# Side-chain changes in a minibinder against a Panagrolaimus peptidase S8/S53 domain-containing protein

## The starting design

The starting design was a 79-residue minibinder modelled against a peptidase S8/S53 domain-containing protein from Panagrolaimus. All structures and shifts in binding were computed, and none was checked by experiment.

Target sequence: MAIIDGGIDVSLDGFNKTSKGLPKIIDCFDFTGAGNVDTSLIKIMDSENTLIGLSGRTVKIPSNWKNPSGKFHLGIKSLHKPELPDSTTKILEEIEKFPEIDCIVWFDGEKWVAACIDISFNENLENFKILQNYRNGHEYGTLFGNVTYCVTINNEGNSLEIFMSYSRHGSCVAQIAAAHFPDESKKDGLAPGAQIISMNVLHPMIRNRLDENAIKKAFKKSIEMRVDIINYSCAWPTQ

Starting binder sequence: GIIAAYLDDNELRILDLDDAEILGEYRDDNTVHILFRVNGSTWHLTARRLDDDDDDDDDDDDDKFPGSAVTIIIRLLSS

Structure prediction before any mutation:
Amino acid sequence: MAIIDGGIDVSLDGFNKTSKGLPKIIDCFDFTGAGNVDTSLIKIMDSENTLIGLSGRTVKIPSNWKNPSGKFHLGIKSLHKPELPDSTTKILEEIEKFPEIDCIVWFDGEKWVAACIDISFNENLENFKILQNYRNGHEYGTLFGNVTYCVTINNEGNSLEIFMSYSRHGSCVAQIAAAHFPDESKKDGLAPGAQIISMNVLHPMIRNRLDENAIKKAFKKSIEMRVDIINYSCAWPTQ
Amino acid sequence: GIIAAYLDDNELRILDLDDAEILGEYRDDNTVHILFRVNGSTWHLTARRLDDDDDDDDDDDDDKFPGSAVTIIIRLLSS
Repeated sequence: MAIIDGGIDVSLDGFNKTSKGLPKIIDCFDFTGAGNVDTSLIKIMDSENTLIGLSGRTVKIPSNWKNPSGKFHLGIKSLHKPELPDSTTKILEEIEKFPEIDCIVWFDGEKWVAACIDISFNENLENFKILQNYRNGHEYGTLFGNVTYCVTINNEGNSLEIFMSYSRHGSCVAQIAAAHFPDESKKDGLAPGAQIISMNVLHPMIRNRLDENAIKKAFKKSIEMRVDIINYSCAWPTQ
Repeated sequence: GIIAAYLDDNELRILDLDDAEILGEYRDDNTVHILFRVNGSTWHLTARRLDDDDDDDDDDDDDKFPGSAVTIIIRLLSS
């Protein structure tokens, strides 16, 4: 089932497994470009095992990060209030002072991986959560301590897509349609055995009009993937 | 061809895709049904305009949706 909406928070209860034990949310797409990060700048760490991120932040690379080529792809993304969920209200002033996220992408010898570093960063990255492409491991992390995200790395590490939920509506639609609660089956959605593909067509900085091109891309992608059902539930602002 | 629908100025409008073949269409006041073919697969589109007259007894509007709403469901029928 493809859900064309404002993105899905993949960490929510009911989104772990289907009633048949398969991953509930199998992939995430964003056709608005909102999560796109250019990671084409390549750097090698210095003699102290440090890099300067594009924000100006000094990053000490831990020795347990496997990187046979020694090449790190660097990118930067800033998050602003329209992109942030209500859960960040208490730290919004801190985010606004340093909104930059340093993105570090590399090939570990088997797969492309990313580390996304924000103001919640501590100096020791040895236990920092490193993400692979969401479709391959169904892994997600948090930004600013509480904003769920996942990634897709493309173009030989030169492009990173950060996928976030920009509206509760997409998550609500997905829960009604297909959530599965193993210990509380009466909370299940209409189709707890169904897998979900999230397709974002809501640009968080442009909420007052349709992104027709993003919507067309989402429908075209859903048809190419031969999904069983495409769901598009949309409400327009009257303003 | 036609692959998606949306509301524009209270009129149900369908986005066009160049490679879709329309096999049939039915329309009434609040719904559109389209049978179409693309890349050898046959699909059934249902588009429904949602009425503003909902029967919600809860006055707590935690998740408000401004404006008009539409639901589009497309089902793969055959390849």

The binder's sixth strand lay alongside a target strand and its flanking loops. Binder residues Ser68, Val70, Ile72, Ile74 and Leu76 made backbone hydrogen bonds to the target's Trp236, Cys234, Tyr232, Ile230 and Asp228, respectively. Nearby, nonpolar binder side chains covered Phe219 and Ile223 on a target helix. Each round changed the best design so far, called the parent.

## Round 1: Leu7Val and Asp16Glu

In the binder's first strand, Leu7 rested against the target's Trp236, while Asp16 in the second strand only grazed the target's Lys216. With Leu7Val and Asp16Glu, predicted binding was essentially unchanged, and the parent was kept. The shorter valine barely reached Trp236, and the glutamate found no lasting partner. Binder Leu15 gained contact with the target's Glu212 as Ile3 lost the target's Ile223. Close packing at position 7 seemed dispensable.

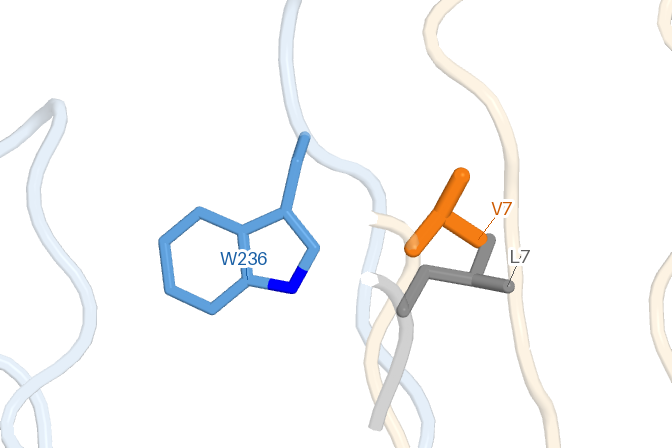
Leu7Val beside Trp236, with the old side chain in gray, the new one in orange and target residues in blue. In every panel, a dashed line is a polar contact in that particular model; the text follows the consensus of the predictions, so the two can differ.

## Round 2: Leu7Glu and Ile72Met

Leu7Glu put a charge in place of the leucine on Trp236, while Ile72Met altered a sixth-strand residue packed against the target's Phe219 and Tyr232. Following these changes, the binder was expected to bind about as tightly as the parent, which was retained. Glu7 made no stable contact, but Met72 preserved both the packing and the backbone bond. A flexible nonpolar chain could apparently stand in for isoleucine against these rings.

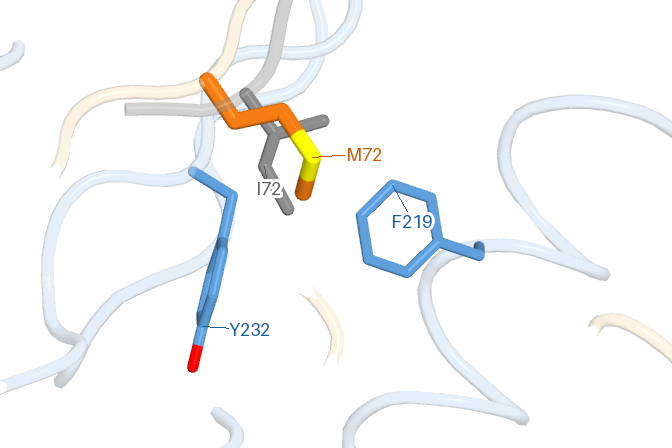
Ile72Met with the target's Phe219 and Tyr232.

## Round 3: Phe65Trp and Ala69Phe

Phe65 and Ala69, in the loop preceding the sixth strand, both lay against the target's Ala235. The complex bearing Phe65Trp and Ala69Phe was predicted to be much like the parent's, and neither change was adopted. Both larger residues still packed on Ala235, perhaps because so small a partner offered little further surface to bury.

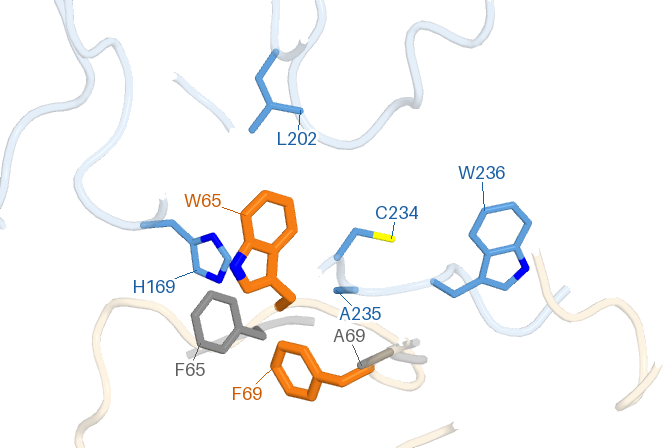
Phe65Trp and Ala69Phe among the target's His169, Leu202, Cys234, Ala235 and Trp236.

## Round 4: Ile73Met and Leu76Phe

In the sixth strand, Ile73 brushed the target's Ile229, Ile230 and Asn231, and Leu76 was backbone-bonded to its Asp228. Ile73Met with Leu76Phe weakened predicted binding, so the parent stood. No reliable pose emerged from which to read new contacts. Either change might have disturbed the strand pairing, and this round could not separate them.

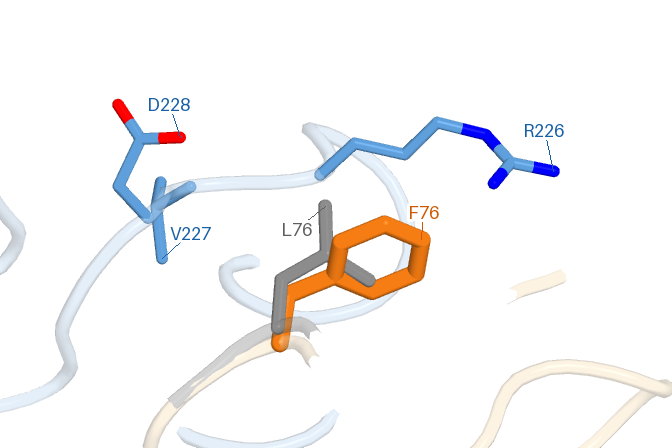
Leu76Phe near the target's Arg226, Val227 and Asp228.

## Round 5: Leu15Glu and Leu76Trp

Leu15Glu replaced a second-strand residue packed on the target's Ile215, and Leu76Trp enlarged the residue bonded to Asp228. The resulting binder was expected to bind less tightly and was set aside. Its placement on the target was again uncertain. Both weakened designs had an aromatic ring at position 76, which cast suspicion on that site without excluding the accompanying changes.

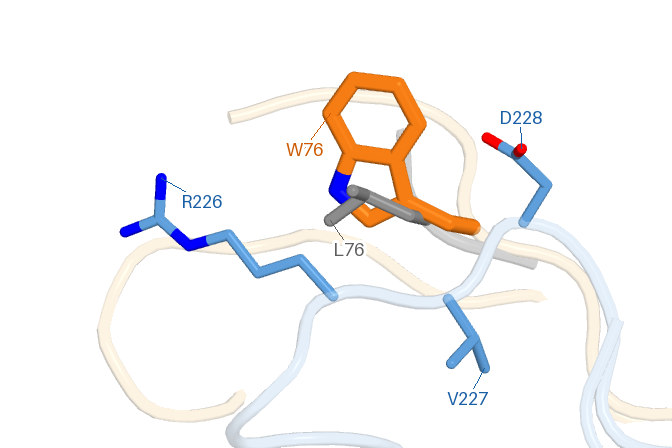
Leu76Trp near the target's Arg226, Val227 and Asp228.

## Round 6: Leu15Gly

Leu15Gly removed the side chain that lay against the target's Ile215. The modelled complex was about as tight as before, and the parent remained. Gly15 had no persistent contact, and the binder shifted, separating its Ile3 and Phe36 from the target's Ile223 and its Ala4 from Phe219. The contacts did not explain why these losses cost so little.

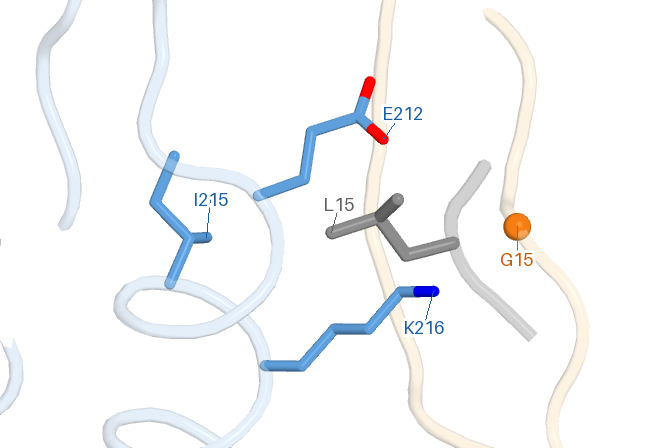
Leu15Gly with the target's Glu212, Ile215 and Lys216.

## Round 7: Ala69Gly

Ala69Gly deleted the loop methyl group resting on the target's Ala235. Predicted binding stayed about level, and the change was not kept. Glycine only skimmed the target's Cys234 and Ala235, and binder Ile3 lost contact with Phe219. The methyl group probably contributed little.

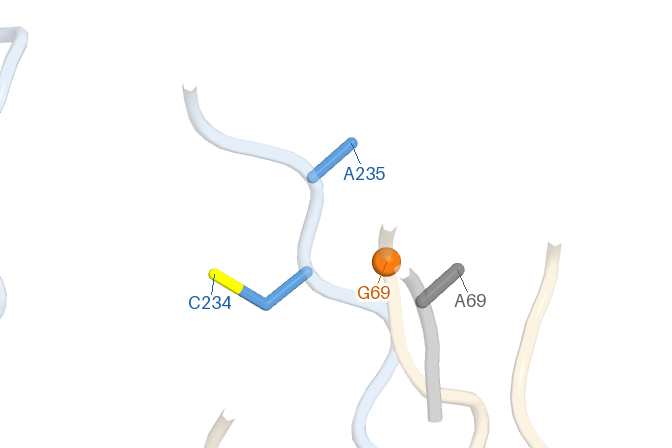
Ala69Gly beside the target's Cys234 and Ala235.

## Round 8: Leu17Phe

Leu17, in the second strand, had no consistent contact with the target. Following Leu17Phe, the binder was predicted to bind more tightly and became the new parent. The ring packed on the target's Phe219, and binder Ser68 gained packing on Trp236, although Ile3 drew away from Phe219 and Ile223. The larger aromatic side chain plausibly reached nonpolar helix surface that leucine had missed.

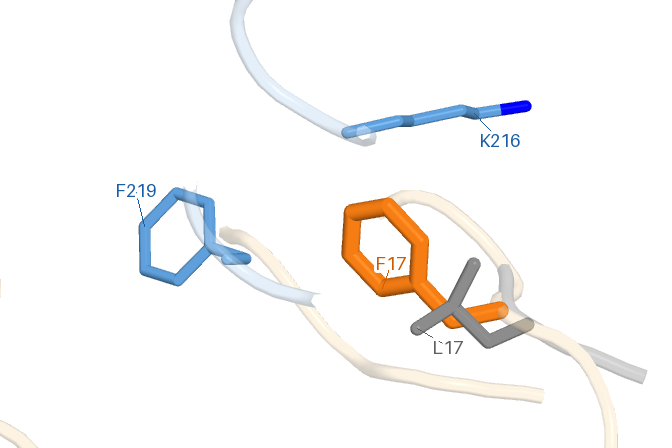
Leu17Phe with the target's Lys216 and Phe219.

## Round 9: Phe65Leu and Leu76Glu

In the new parent, Phe65 lay on the target's Ala235, and Leu76 both packed against Asp228 and bonded to its backbone. The complex bearing Phe65Leu and Leu76Glu was predicted to be far looser, and both changes were discarded. No dependable pose was obtained. Repulsion between Glu76 and Asp228 was conceivable, but losing leucine's fit would also account for the earlier aromatic variants. Phe65Leu may have contributed as well.

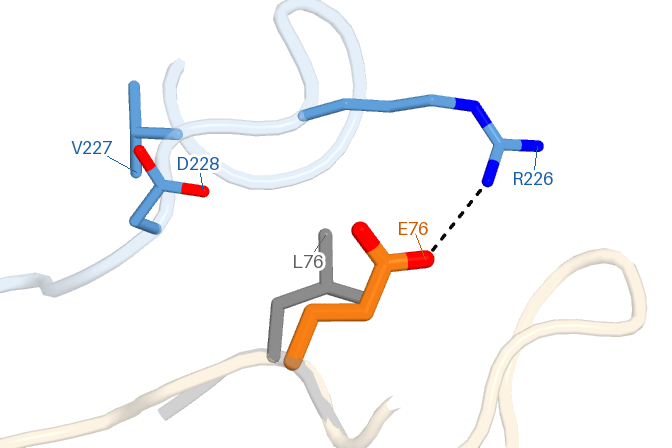
Leu76Glu near the target's Arg226, Val227 and Asp228.

## Round 10: Phe36Leu

Phe36, in the fourth strand, packed against Ile223 on the target helix. Phe36Leu weakened predicted binding and was not carried forward. Leucine made no steady contact, and the pose moved, parting binder Leu7 from the target's Trp236 and binder Trp43 from Val227. The ring may have helped seat the binder on the helix, although round 6 had tolerated losing its contact with Ile223.

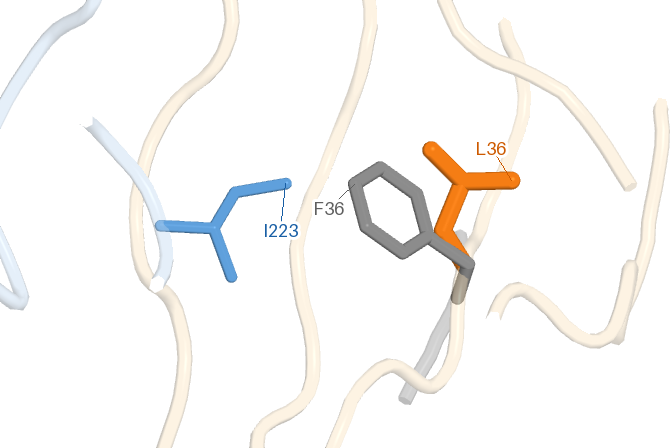
Phe36Leu beside the target's Ile223.

## Round 11: Leu15Glu

Leu15 now only grazed the target's Glu212. After Leu15Glu alone, the binder was expected to hold about as tightly as the parent, which stayed in place. In a shifted pose, the glutamate barely met the target's Lys216, while binder Trp43 and Ser68 lost their packing on Val227 and Trp236. This tolerance pointed to Leu76Trp as the likelier liability in round 5, though the parents differed.

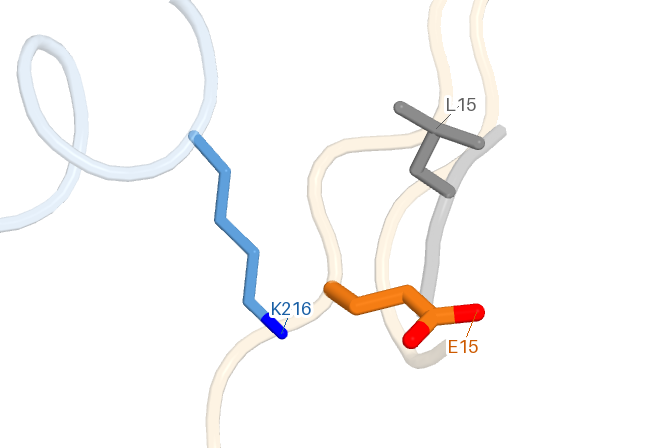
Leu15Glu near the target's Lys216, with the old binder laid onto the new pose.

## Round 12: Leu76Lys

Leu76Lys introduced a positive charge where leucine packed against, and was backbone-bonded to, the target's Asp228. The modelled complex was far looser than the parent's, and the change was dropped. The binder could not be placed with confidence. This single change isolated position 76, and showed that a charge opposite to the aspartate's was no remedy. Since aromatic, acidic and basic replacements all accompanied losses, leucine's shape and nonpolar character probably supported this end of the paired strand, or the binder's own fold.

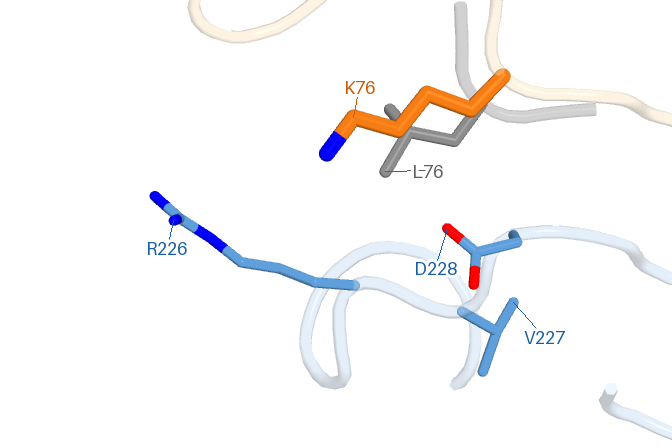
Leu76Lys near the target's Arg226, Val227 and Asp228.

## Round 13: Tyr6Gln and Pro66Asp

Tyr6, in the first strand, packed on the target's Leu210, while loop residue Pro66 scarcely touched Thr238. Tyr6Gln with Pro66Asp improved predicted binding, and this design became the parent. Gln6 had no stable contact, and Asp66 only brushed the target's Trp236 and Pro237. The binder settled differently, however, bringing its Leu12 and Ile14 onto Trp236 and its Leu15 onto Phe219, while Leu7 left Trp236 and Trp43 left Val227. The gain probably came from this second-strand packing, but could not be assigned to either change.

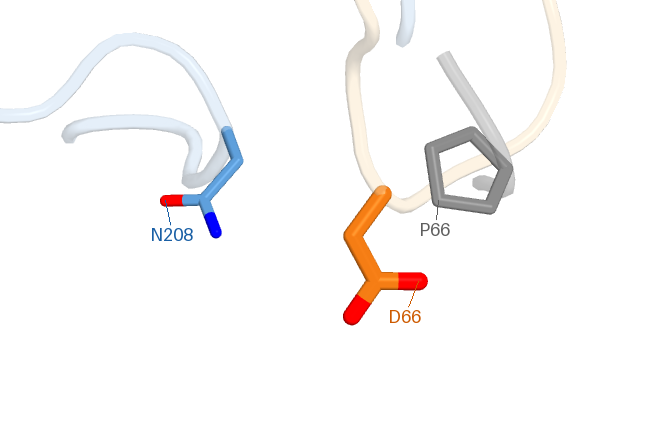
Pro66Asp with the target's Asn208, the old binder being laid onto the new pose.

## Round 14: Ala69Arg and Ile73Val

Ala69 now lightly touched the target's Cys234 and Ala235, as Ile73 did Ile229, Ile230 and Asn231. Following Ala69Arg and Ile73Val, the binder was predicted to bind more tightly, and both were carried forward. Arg69 packed on Ala235, while Val73 kept the same faint contacts. Arginine's long aliphatic stem can supply packing, but phenylalanine had also reached Ala235 without benefit. The contacts therefore left the gain unexplained, and neither change could claim it alone.

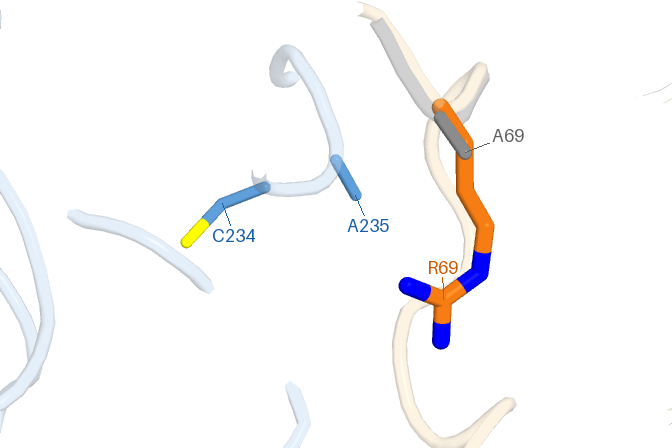
Ala69Arg beside the target's Cys234 and Ala235.

## Round 15: Ser68Lys

Loop residue Ser68 formed a backbone hydrogen bond with the target's Trp236. The complex bearing Ser68Lys was computed to be about as tight as the parent's, and serine was retained. Lysine kept the same bond, consistent with an interaction that depended on the main chain rather than the side chain.

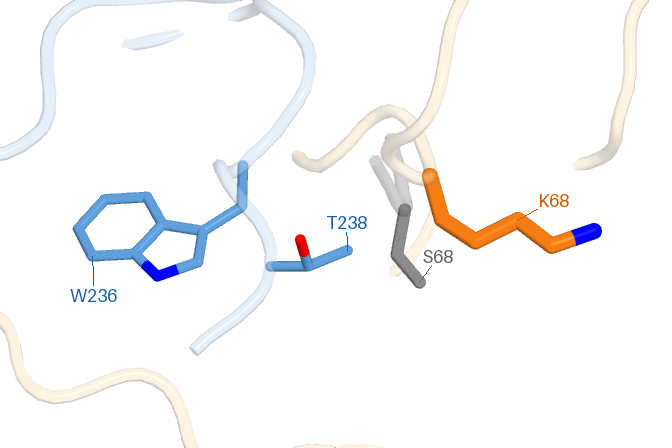
Ser68Lys with the target's Trp236 and Thr238.

## Round 16: Asp62Met

Asp62, earlier in the same loop, had no lasting contact with the target. Asp62Met left predicted binding about the same and was not adopted. Methionine packed on the target's His169 and Cys234, binder Phe65 reached Arg209, and the backbone of binder Asn39 bonded to Arg226. Why these additions brought no gain was unclear, though ordering a flexible loop may have offset them.

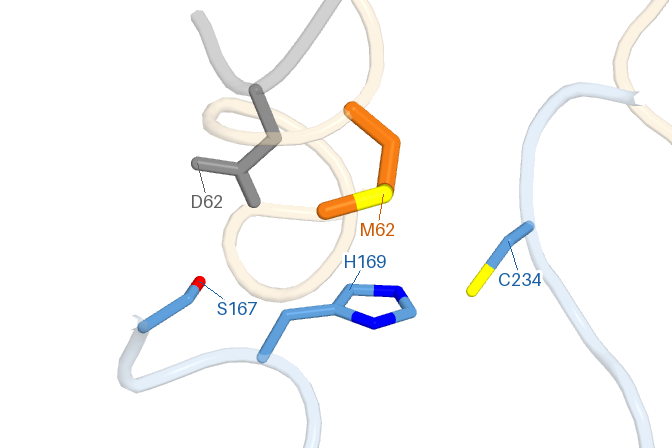
Asp62Met with the target's Ser167, His169 and Cys234, the old binder being laid onto the new pose.

## The resulting design

The best design came from round 14 and carried Tyr6Gln, Leu17Phe, Pro66Asp, Ala69Arg and Ile73Val. Its interface was modelled with confidence, and its predicted binding was far better than the starting design's.

Final binder sequence: GIIAAQLDDNELRILDFDDAEILGEYRDDNTVHILFRVNGSTWHLTARRLDDDDDDDDDDDDDKFDGSRVTIVIRLLSS

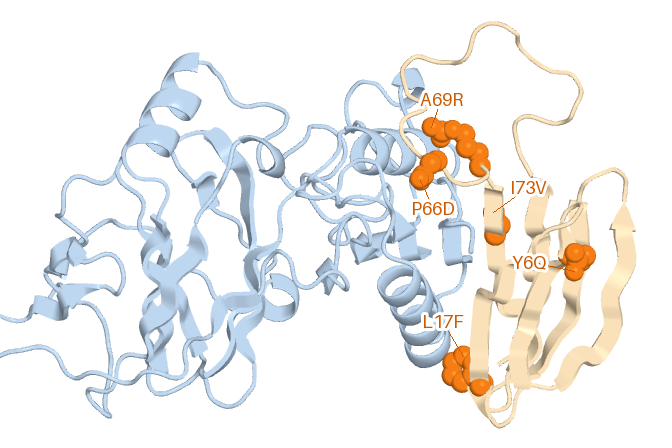
The whole final complex, with the target in pale blue, the binder in pale orange and side chains that differ from the start as orange spheres.

## What the target wants from a binder

The predictions favored backbone pairing from binder positions 68 to 76 along the target's Trp236 to Asp228. Nonpolar residues at 70, 72 and 74 covered the target's Phe219, Ile230, Tyr232 and Trp236, with methionine tolerated at 72. Leucine was the preferred residue at 76.

Against the target helix, the models favored phenylalanine at binder positions 17 and 36. Phe17 ultimately lay on the target's Lys220, Ile223 and Glu224, while binder Phe36, Val38 and Trp43 also covered Ile223 and Ser41 hydrogen-bonded to Arg226. Nonpolar residues at 12, 14 and 15 packed on the target's Trp236 and Phe219 in the final pose. Gln6 with Asp66, and Arg69 with Val73, were supported only as pairs.

The predictions argued against shrinking Phe36 and against charged or bulky aromatic residues at 76, with the clearest evidence for lysine. Simply adding bulk or contacts at binder loop positions 62, 65 and 68 brought no expected benefit.